# An antibody Fv against a translation elongation factor-like protein

A phenylalanine on a strand of the target, a translation elongation factor-like protein, marks this binding site. Small hydrophobic residues accompany it, and nearby loops carry lysines and arginines. Every structure and every verdict on binding here comes from computation, not experiment.

Target sequence: MSEEIIGVVKTYFSKVGVAALEVTHGKISLGNTLKIKGHTTHFEMTVGSMQKDKQAILEAEIGDVIGIKVPERVRENDTVIKVTP

Starting Fv: VH: EVQLQQSGGELAKPGASVKMSCKSSGYDFILHEMHWAKQAAGAGLEWIGYIAEFLDEIAYNAAFKGKATLAADKSSSTAYMAAAALTSEDSAVYYCARVYDSALEYWGQGTTLTVSS VL: DVLMTQAPLTLPVSLGDQASISCRSSQALLNSDGDTLLEWYLQKPGQSPALLIYKVSNRASGVPDRFSGSGSGTDFTLKISRVEAEDLGVYYCFQNLYEPLTFGGGTKLEIK

This is the structural model for those sequences.
């Protein structure tokens, strides 16, 4: 198991359960496992879908700001970690 | 620092349309909801709706459907509210307000619309 | 629509008094995260509304600790421990859970 910090939470849209994430390192692809951690935040999730510029995408790269549905509330500046087996 | 600068006051005749603006700075415009509210003279606040550019989502209070149209231009970081088929009942101050952590933390200074009777 | 009912409509005070403003919602405002989305705003004369309290009891940045919010279910209260001149204006409660989002009718805090 390896963990790589790949991004940061920019905002959370509570009414629809969507986080806006910025990719700061590496890449995120559909099916990846993410861990989101902050002072009040700690959970894992599987990336089921991603959006960039209102379009579905398969992979997000450094500099992208993407929308992802999250199972729990996240907060601005929470750390996004990619977990690989 | 977050700032919301609204367009200047408007005088309109009944039946006309108006388009007012809310220019934002100090934050990434597309990442936050922009809400609009109406306050008629001597009255309280009434929520009009919001636009969430990042989500491609707009919601309206049913009382304002057909009256108000919300839009955004991300290249200029400006949100717009248009009002059509104006009557004297549309005379009010209109505010834009930005959500932070689910609350309306930042407000514009208001745009006064006066519709002649 | 969720009805937000404030009392009193006008609250005359002397400077230094404690003030208490009531807000009642027609239904509970609890979301799936366990937060109650009840907010308080102050509109000072000639100004835009400003956020005071969010999620019932959390003070917004820069809001003095003489302001406190409380409540649960459908009954909420804003208290000001020692009214100062800068606190005068109209107070609105606001529910931020059910569309259309709705304000209370306002409570005008004014000098006796």
């Amino acid at each position: 198991m390896s963990e790589e910090i790949i991004g940061v939470v920019k905002t959370y849209f509570s009414k629809v359960g969507v986080a806006a994430l910025e990719v700061t390192h590496g890449k995120i692809s559909l099916g990846n496992t993410l861990k989101i951690k902050g002072h009040t935040t700690h959970f894992e999730m599987t990336v089921g879908s991603m959006q960039k510029d209102k379009q579905a995408i398969l992979e997000a790269e450094i500099g992208d700001v993407i929308g992802i549905k999250v199972p729990e509330r996240v907060r601005e500046n929470d750390t996004v970690i990619k977990v690989t087996p | 620092e977050v700032q919301l600068q609204q367009s200047g006051g408007e005088l309109a005749k009944p039946g006309a349309s108006v388009k007012m603006s809310c220019k934002s700075s100090g934050y990434d415009f597309i990442l936050h909801e922009m809400h609009w509210a109406k306050q008629a003279a001597g009255a309280g606040l009434e929520w009009i709706g919001y636009i969430a550019e990042f989500l491609d989502e707009i919601a309206y209070n049913a009382a304002f459907k057909g009256k108000a149209t919300l839009a955004a231009d991300k290249s200029s970081s400006t949100a717009y509210m248009a009002a059509a088929a104006l009557t004297s009942e549309d005379s009010a101050v209109y505010y834009c307000a930005r959500v932070y952590d689910s609350a309306l933390e930042y407000w514009g200074q208001g745009t006064t619309l006066t519709v002649s009777s | 629509d969720v009805l937000m009912t404030q009392a009193p409509l006008t609250l005359p005070v002397s400077l230094g008094d404690q003030a208490s403003i009531s807000c009642r919602s027609s239904q509970a405002l609890l979301n799936s995260d366990g937060d109650t989305l009840l907010e308080w705003y102050l509109q000072k004369p000639g100004q835009s509304p400003a956020l005071l309290i969010y999620k019932v009891s959390n003070r917004a940045s820069g809001v003095p600790d003489r302001f406190s919010g409380s409540g649960s279910g459908t009954d909420f209260t804003l208290k000001i421990s020692r009214v100062e001149a800068e606190d005068l204006g109209v107070y609105y409660c606001f529910q931020n859970l059910y569309e259309p989002l709705t304000f209370g009718g306002g409570t005008k805090l004014e000098i006796k």

Numbering runs sequentially along each chain rather than following an antibody scheme. The phenylalanine is target F13, met at the start by heavy-chain E33, F54 and L55.

## CDR-H3 and the target's arginine

The first design makes heavy-chain S102D in CDR-H3, where the serine has no steady target contact. Predicted affinity rises, and this becomes the running best. The aspartate hydrogen-bonds to target S14 and forms a salt bridge with target R73, as light-chain D33 now does too. Charge complementarity is the likely benefit.

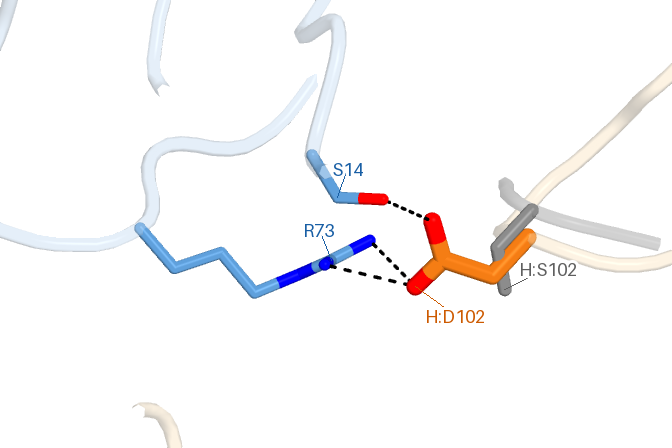
Heavy-chain S102D beside target S14 and R73, with the old side chain gray, the new one orange and target residues blue. Only one of the repeated predictions is pictured each time, with dashes for its possible hydrogen bonds; the discussion ignores those that don't recur across predictions.

## The hydrophobic strands and their basic border

Next, heavy-chain F54I accompanies light-chain K55L. The CDR-H2 phenylalanine rests against target F13, A20, V65, I66 and G67, while the CDR-L2 lysine lies near the like charges of target R73 and R75. The design scores far below the running best. No reliable pose emerges, so losing the ring's broad packing is only a plausible explanation.

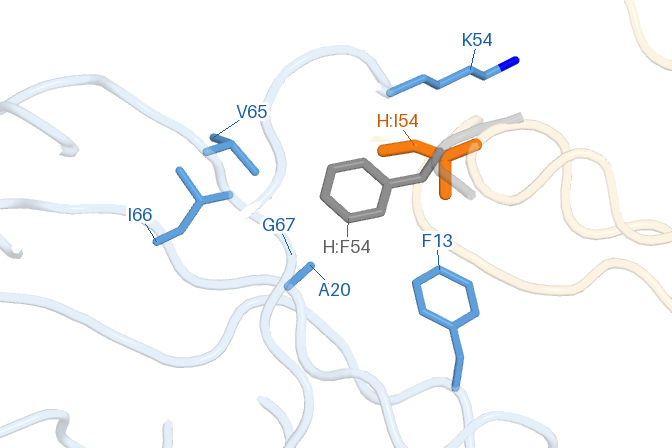
Heavy-chain F54I with target F13, A20, K54, V65, I66 and G67.

Heavy-chain V99D in CDR-H3 and light-chain D35L in CDR-L1 replace residues that lack stable target contacts. Predicted affinity rises, and both changes are kept. The leucine and light-chain D33 now pack against target R73, while heavy-chain D99 finds no partner. Arginine's hydrocarbon stem may welcome the cover, though neither change is tested alone.

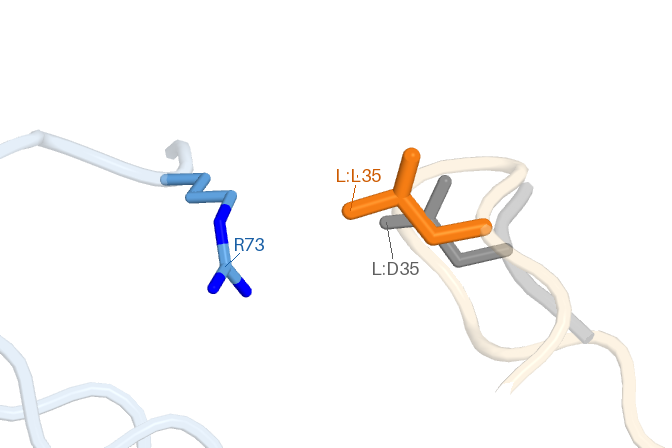
Light-chain D35L beside target R73.

Heavy-chain I30S/D102G alters a CDR-H1 isoleucine that grazes target F13 and the aspartate that holds target S14 and R73. Predicted affinity falls sharply. The serine still grazes F13, but glycine merely brushes S14, and light-chain D33 lets go of R73. Dismantling this polar network probably explains much of the loss.

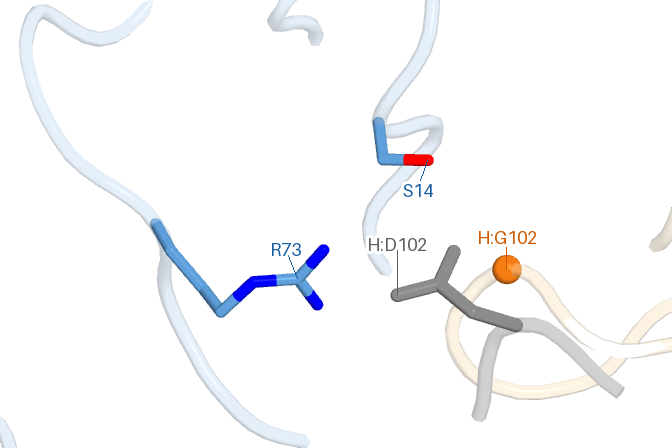
Heavy-chain D102G near target S14 and R73.

## Along CDR-H2

Heavy-chain I30V/L55P changes the same peripheral isoleucine and a leucine lying against target F13 and V18. This design scores below the running best. Proline keeps F13 but exchanges V18 for target V16, which heavy-chain E57 also meets, and the new valine stays marginal. Proline's shorter reach or constrained backbone may be responsible.

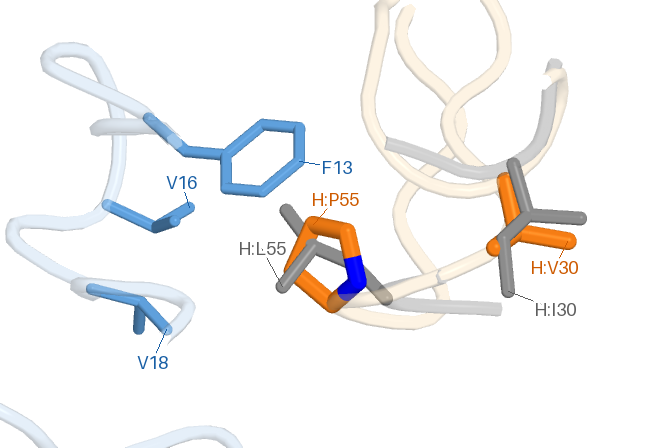
Heavy-chain I30V/L55P with target F13, V16 and V18.

Heavy-chain D56N neutralizes an aspartate that both packs and forms a salt bridge with target K54. Predicted affinity holds about level, and the aspartate stays. Asparagine preserves the packing, and heavy-chain E53 adds its own against K54, so this particular bridge seems dispensable.

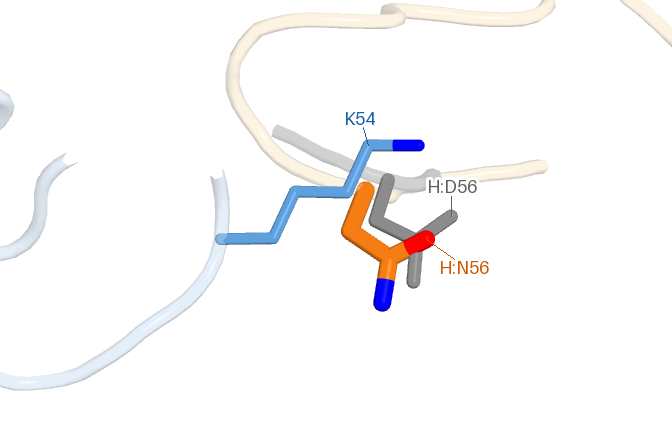
Heavy-chain D56N beside target K54.

In heavy-chain A52I/E57D, the old residues only skim target F13 and V16, respectively. The pair scores above the running best and is carried forward. Isoleucine now presses on F13, the aspartate still skims V16, and heavy-chain D101 loses its bridge to target R73. Fuller coverage of the aromatic ring is a reasonable inference, although the changes arrive together.

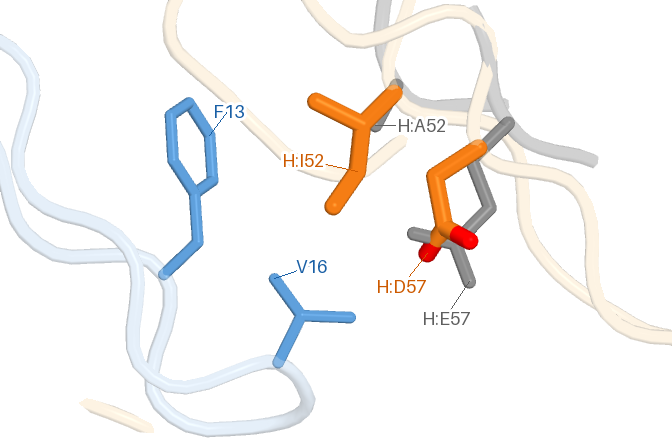
Heavy-chain A52I/E57D with target F13 and V16.

## Around target F13 and the neighboring loop

Heavy-chain I52V/D102H replaces that isoleucine on target F13 and the aspartate bonded to target S14 and R73. Predicted affinity falls steeply. Valine still reaches F13, but histidine hardly meets either partner, and light-chain N96 and L101 lose target K15. As with glycine, the missing carboxylate is the leading suspect, though it is not isolated.

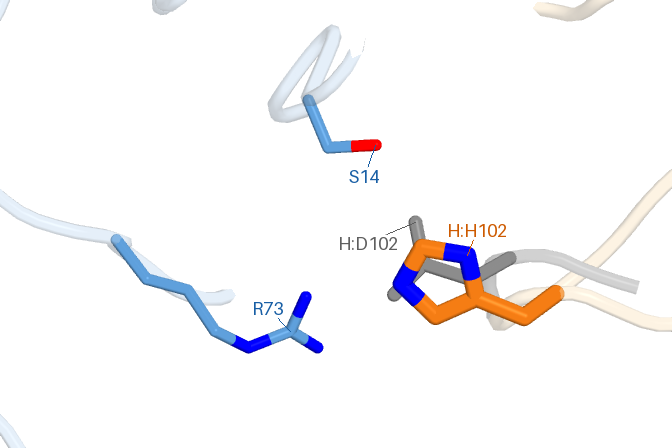
Heavy-chain D102H near target S14 and R73.

Heavy-chain L55F puts a ring where leucine contacts target F13 and V18. It scores far below the running best. Phenylalanine keeps both contacts and adds target Q51, yet the light chain loses packing on target K15 and R73 and a backbone hydrogen bond to K15. Light-chain K55 also nears the like charge of target R75. The extra bulk may shift the whole Fv.

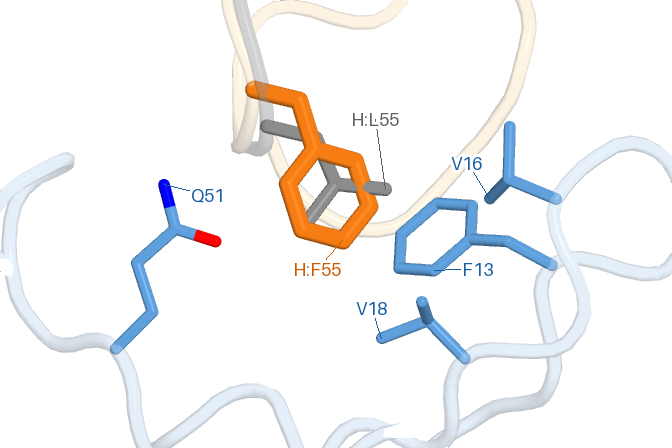
Heavy-chain L55F among target F13, V16, V18 and Q51.

## The target's lysines

Heavy-chain D56E lengthens a residue resting on target K54, while light-chain N96D, in CDR-L3, replaces one that hydrogen-bonds to target K15. Predicted affinity falls. The glutamate keeps its packing, and the new aspartate trades the hydrogen bonds, including a backbone one, for a salt bridge. An amide can both donate and accept hydrogen bonds, which may matter more here than charge.

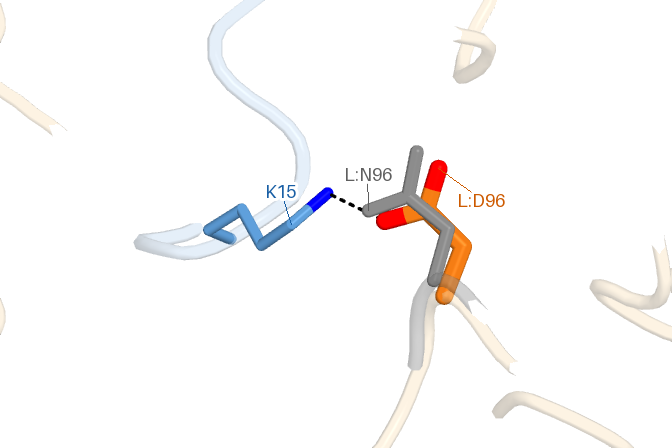
Light-chain N96D beside target K15.

Heavy-chain H35W/E53W replaces a CDR-H1 histidine at the fringe of target K15 and a CDR-H2 glutamate bridged to target K54. The result scores below the running best. Heavy-chain W35 remains peripheral, and W53 lies against target D53 and K54. That packing may not repay the lost charge pair, or either ring may crowd its neighbors.

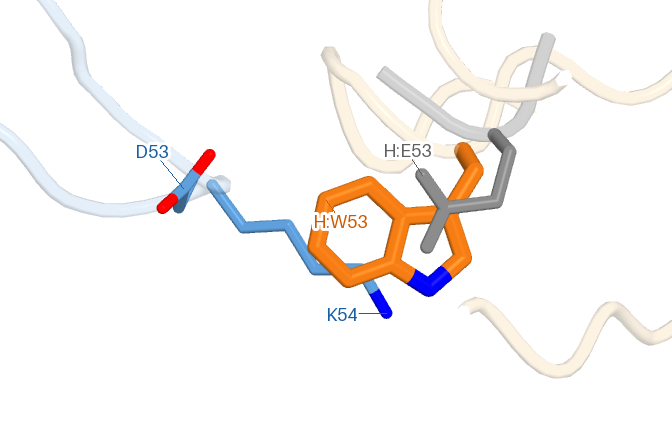
Heavy-chain E53W with target D53 and K54.

## The rim at target V16 and K15

Heavy-chain D57E restores glutamate where aspartate scarcely reaches target V16. Predicted affinity is essentially unchanged, so the running best keeps aspartate. The longer side chain does pack against V16, to no evident benefit. This points to heavy-chain A52I as the useful half of the earlier pair.

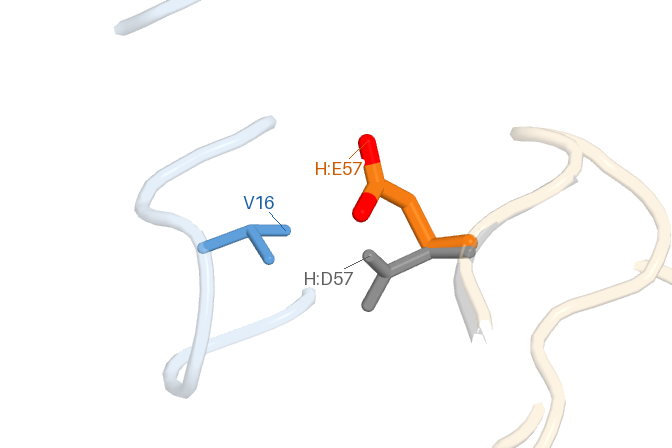
Heavy-chain D57E beside target V16.

Heavy-chain E33P changes a CDR-H1 glutamate that by now only brushes target K15. The design scores above the running best and replaces it. Proline settles against target F13. In CDR-H3, heavy-chain Y100 gains a hydrogen bond to target E76, while D101 and D102 gain bridges to target R73 and K15, respectively. The nonpolar ring probably suits F13 and may help seat the adjacent loop.

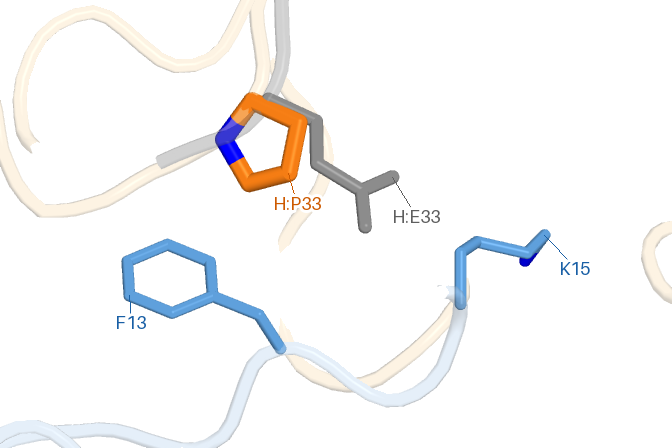
Heavy-chain E33P with target F13 and K15.

## CDR-H2 and CDR-L1

Heavy-chain I52A and light-chain D33N replace the isoleucine on target F13 and an aspartate that packs and pairs with target R73. Predicted affinity falls a long way. Alanine has no steady contact, and asparagine only grazes target S14 and K15. Heavy-chain Y50, E53 and L55 lose contacts while others form, including heavy-chain L31 with target K10, suggesting a shifted pose.

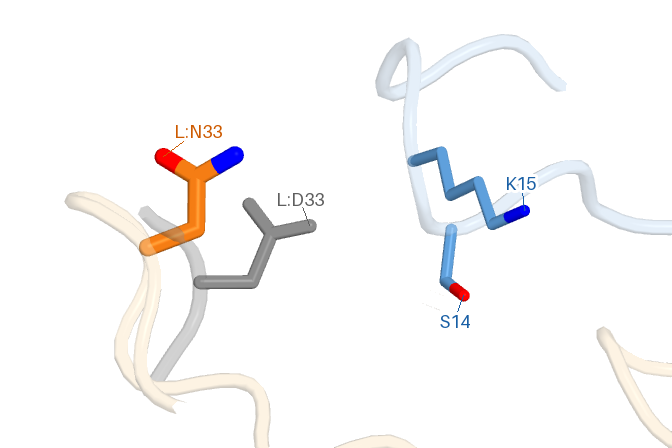
Light-chain D33N near target S14 and K15, with the old binder laid onto the new pose.

Light-chain D33N alone removes that same charged partner of target R73. It scores about level with the running best and is not kept. Asparagine hardly reaches R73, so this bridge appears expendable. The preceding fall therefore probably reflects heavy-chain I52A, alone or in combination.

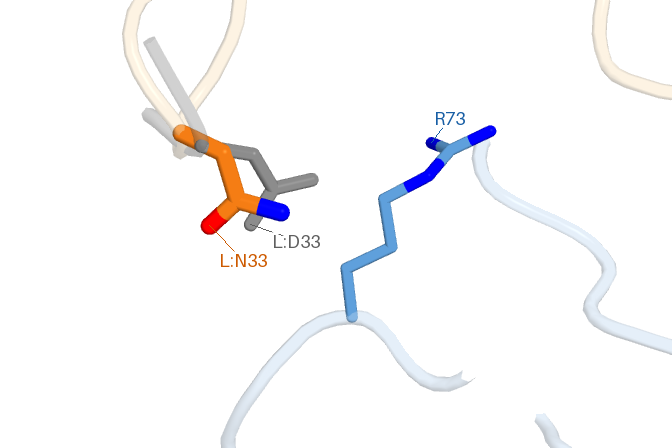
Light-chain D33N beside target R73.

## The whole interface

The best design overall carries heavy-chain E33P/A52I/E57D/V99D/S102D and light-chain D35L. Its interface is confidently modelled, and its predicted affinity is far above that of the start.

Final Fv: VH: EVQLQQSGGELAKPGASVKMSCKSSGYDFILHPMHWAKQAAGAGLEWIGYIIEFLDDIAYNAAFKGKATLAADKSSSTAYMAAAALTSEDSAVYYCARDYDDALEYWGQGTTLTVSS VL: DVLMTQAPLTLPVSLGDQASISCRSSQALLNSDGLTLLEWYLQKPGQSPALLIYKVSNRASGVPDRFSGSGSGTDFTLKISRVEAEDLGVYYCFQNLYEPLTFGGGTKLEIK

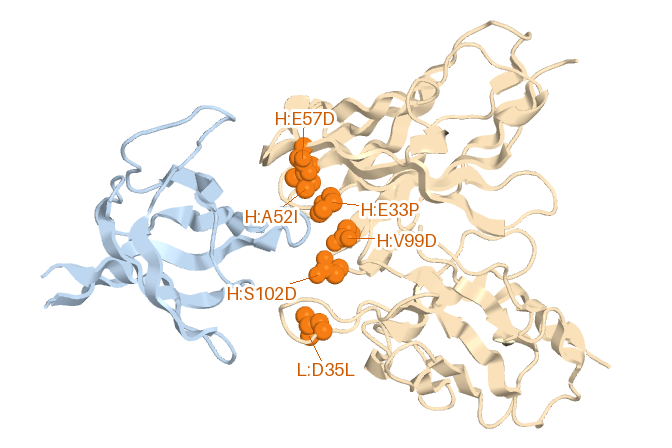
The final complex, with the target pale blue, the binder pale orange and side chains that differ from the start as orange spheres.

The predictions favor a fitted nonpolar cradle for target F13, built from proline at heavy-chain 33, isoleucine at 52, phenylalanine at 54 and leucine at 55. Beside it, they favor aspartate at heavy-chain 102 to engage target S14, K15 and R73. Support for heavy-chain F54 comes only from paired changes, as does support for an acid at heavy-chain 53 facing target K54, an amide at light-chain 96 facing K15, and leucine at light-chain 35 against R73.

Heavy-chain 56 and light-chain 33 tolerate asparagine, and heavy-chain 57 accepts either acid. The predictions argue against alanine at heavy-chain 52, proline or phenylalanine at 55, and removing the acid at 102. An added contact or salt bridge is best judged by what happens across the rest of the interface.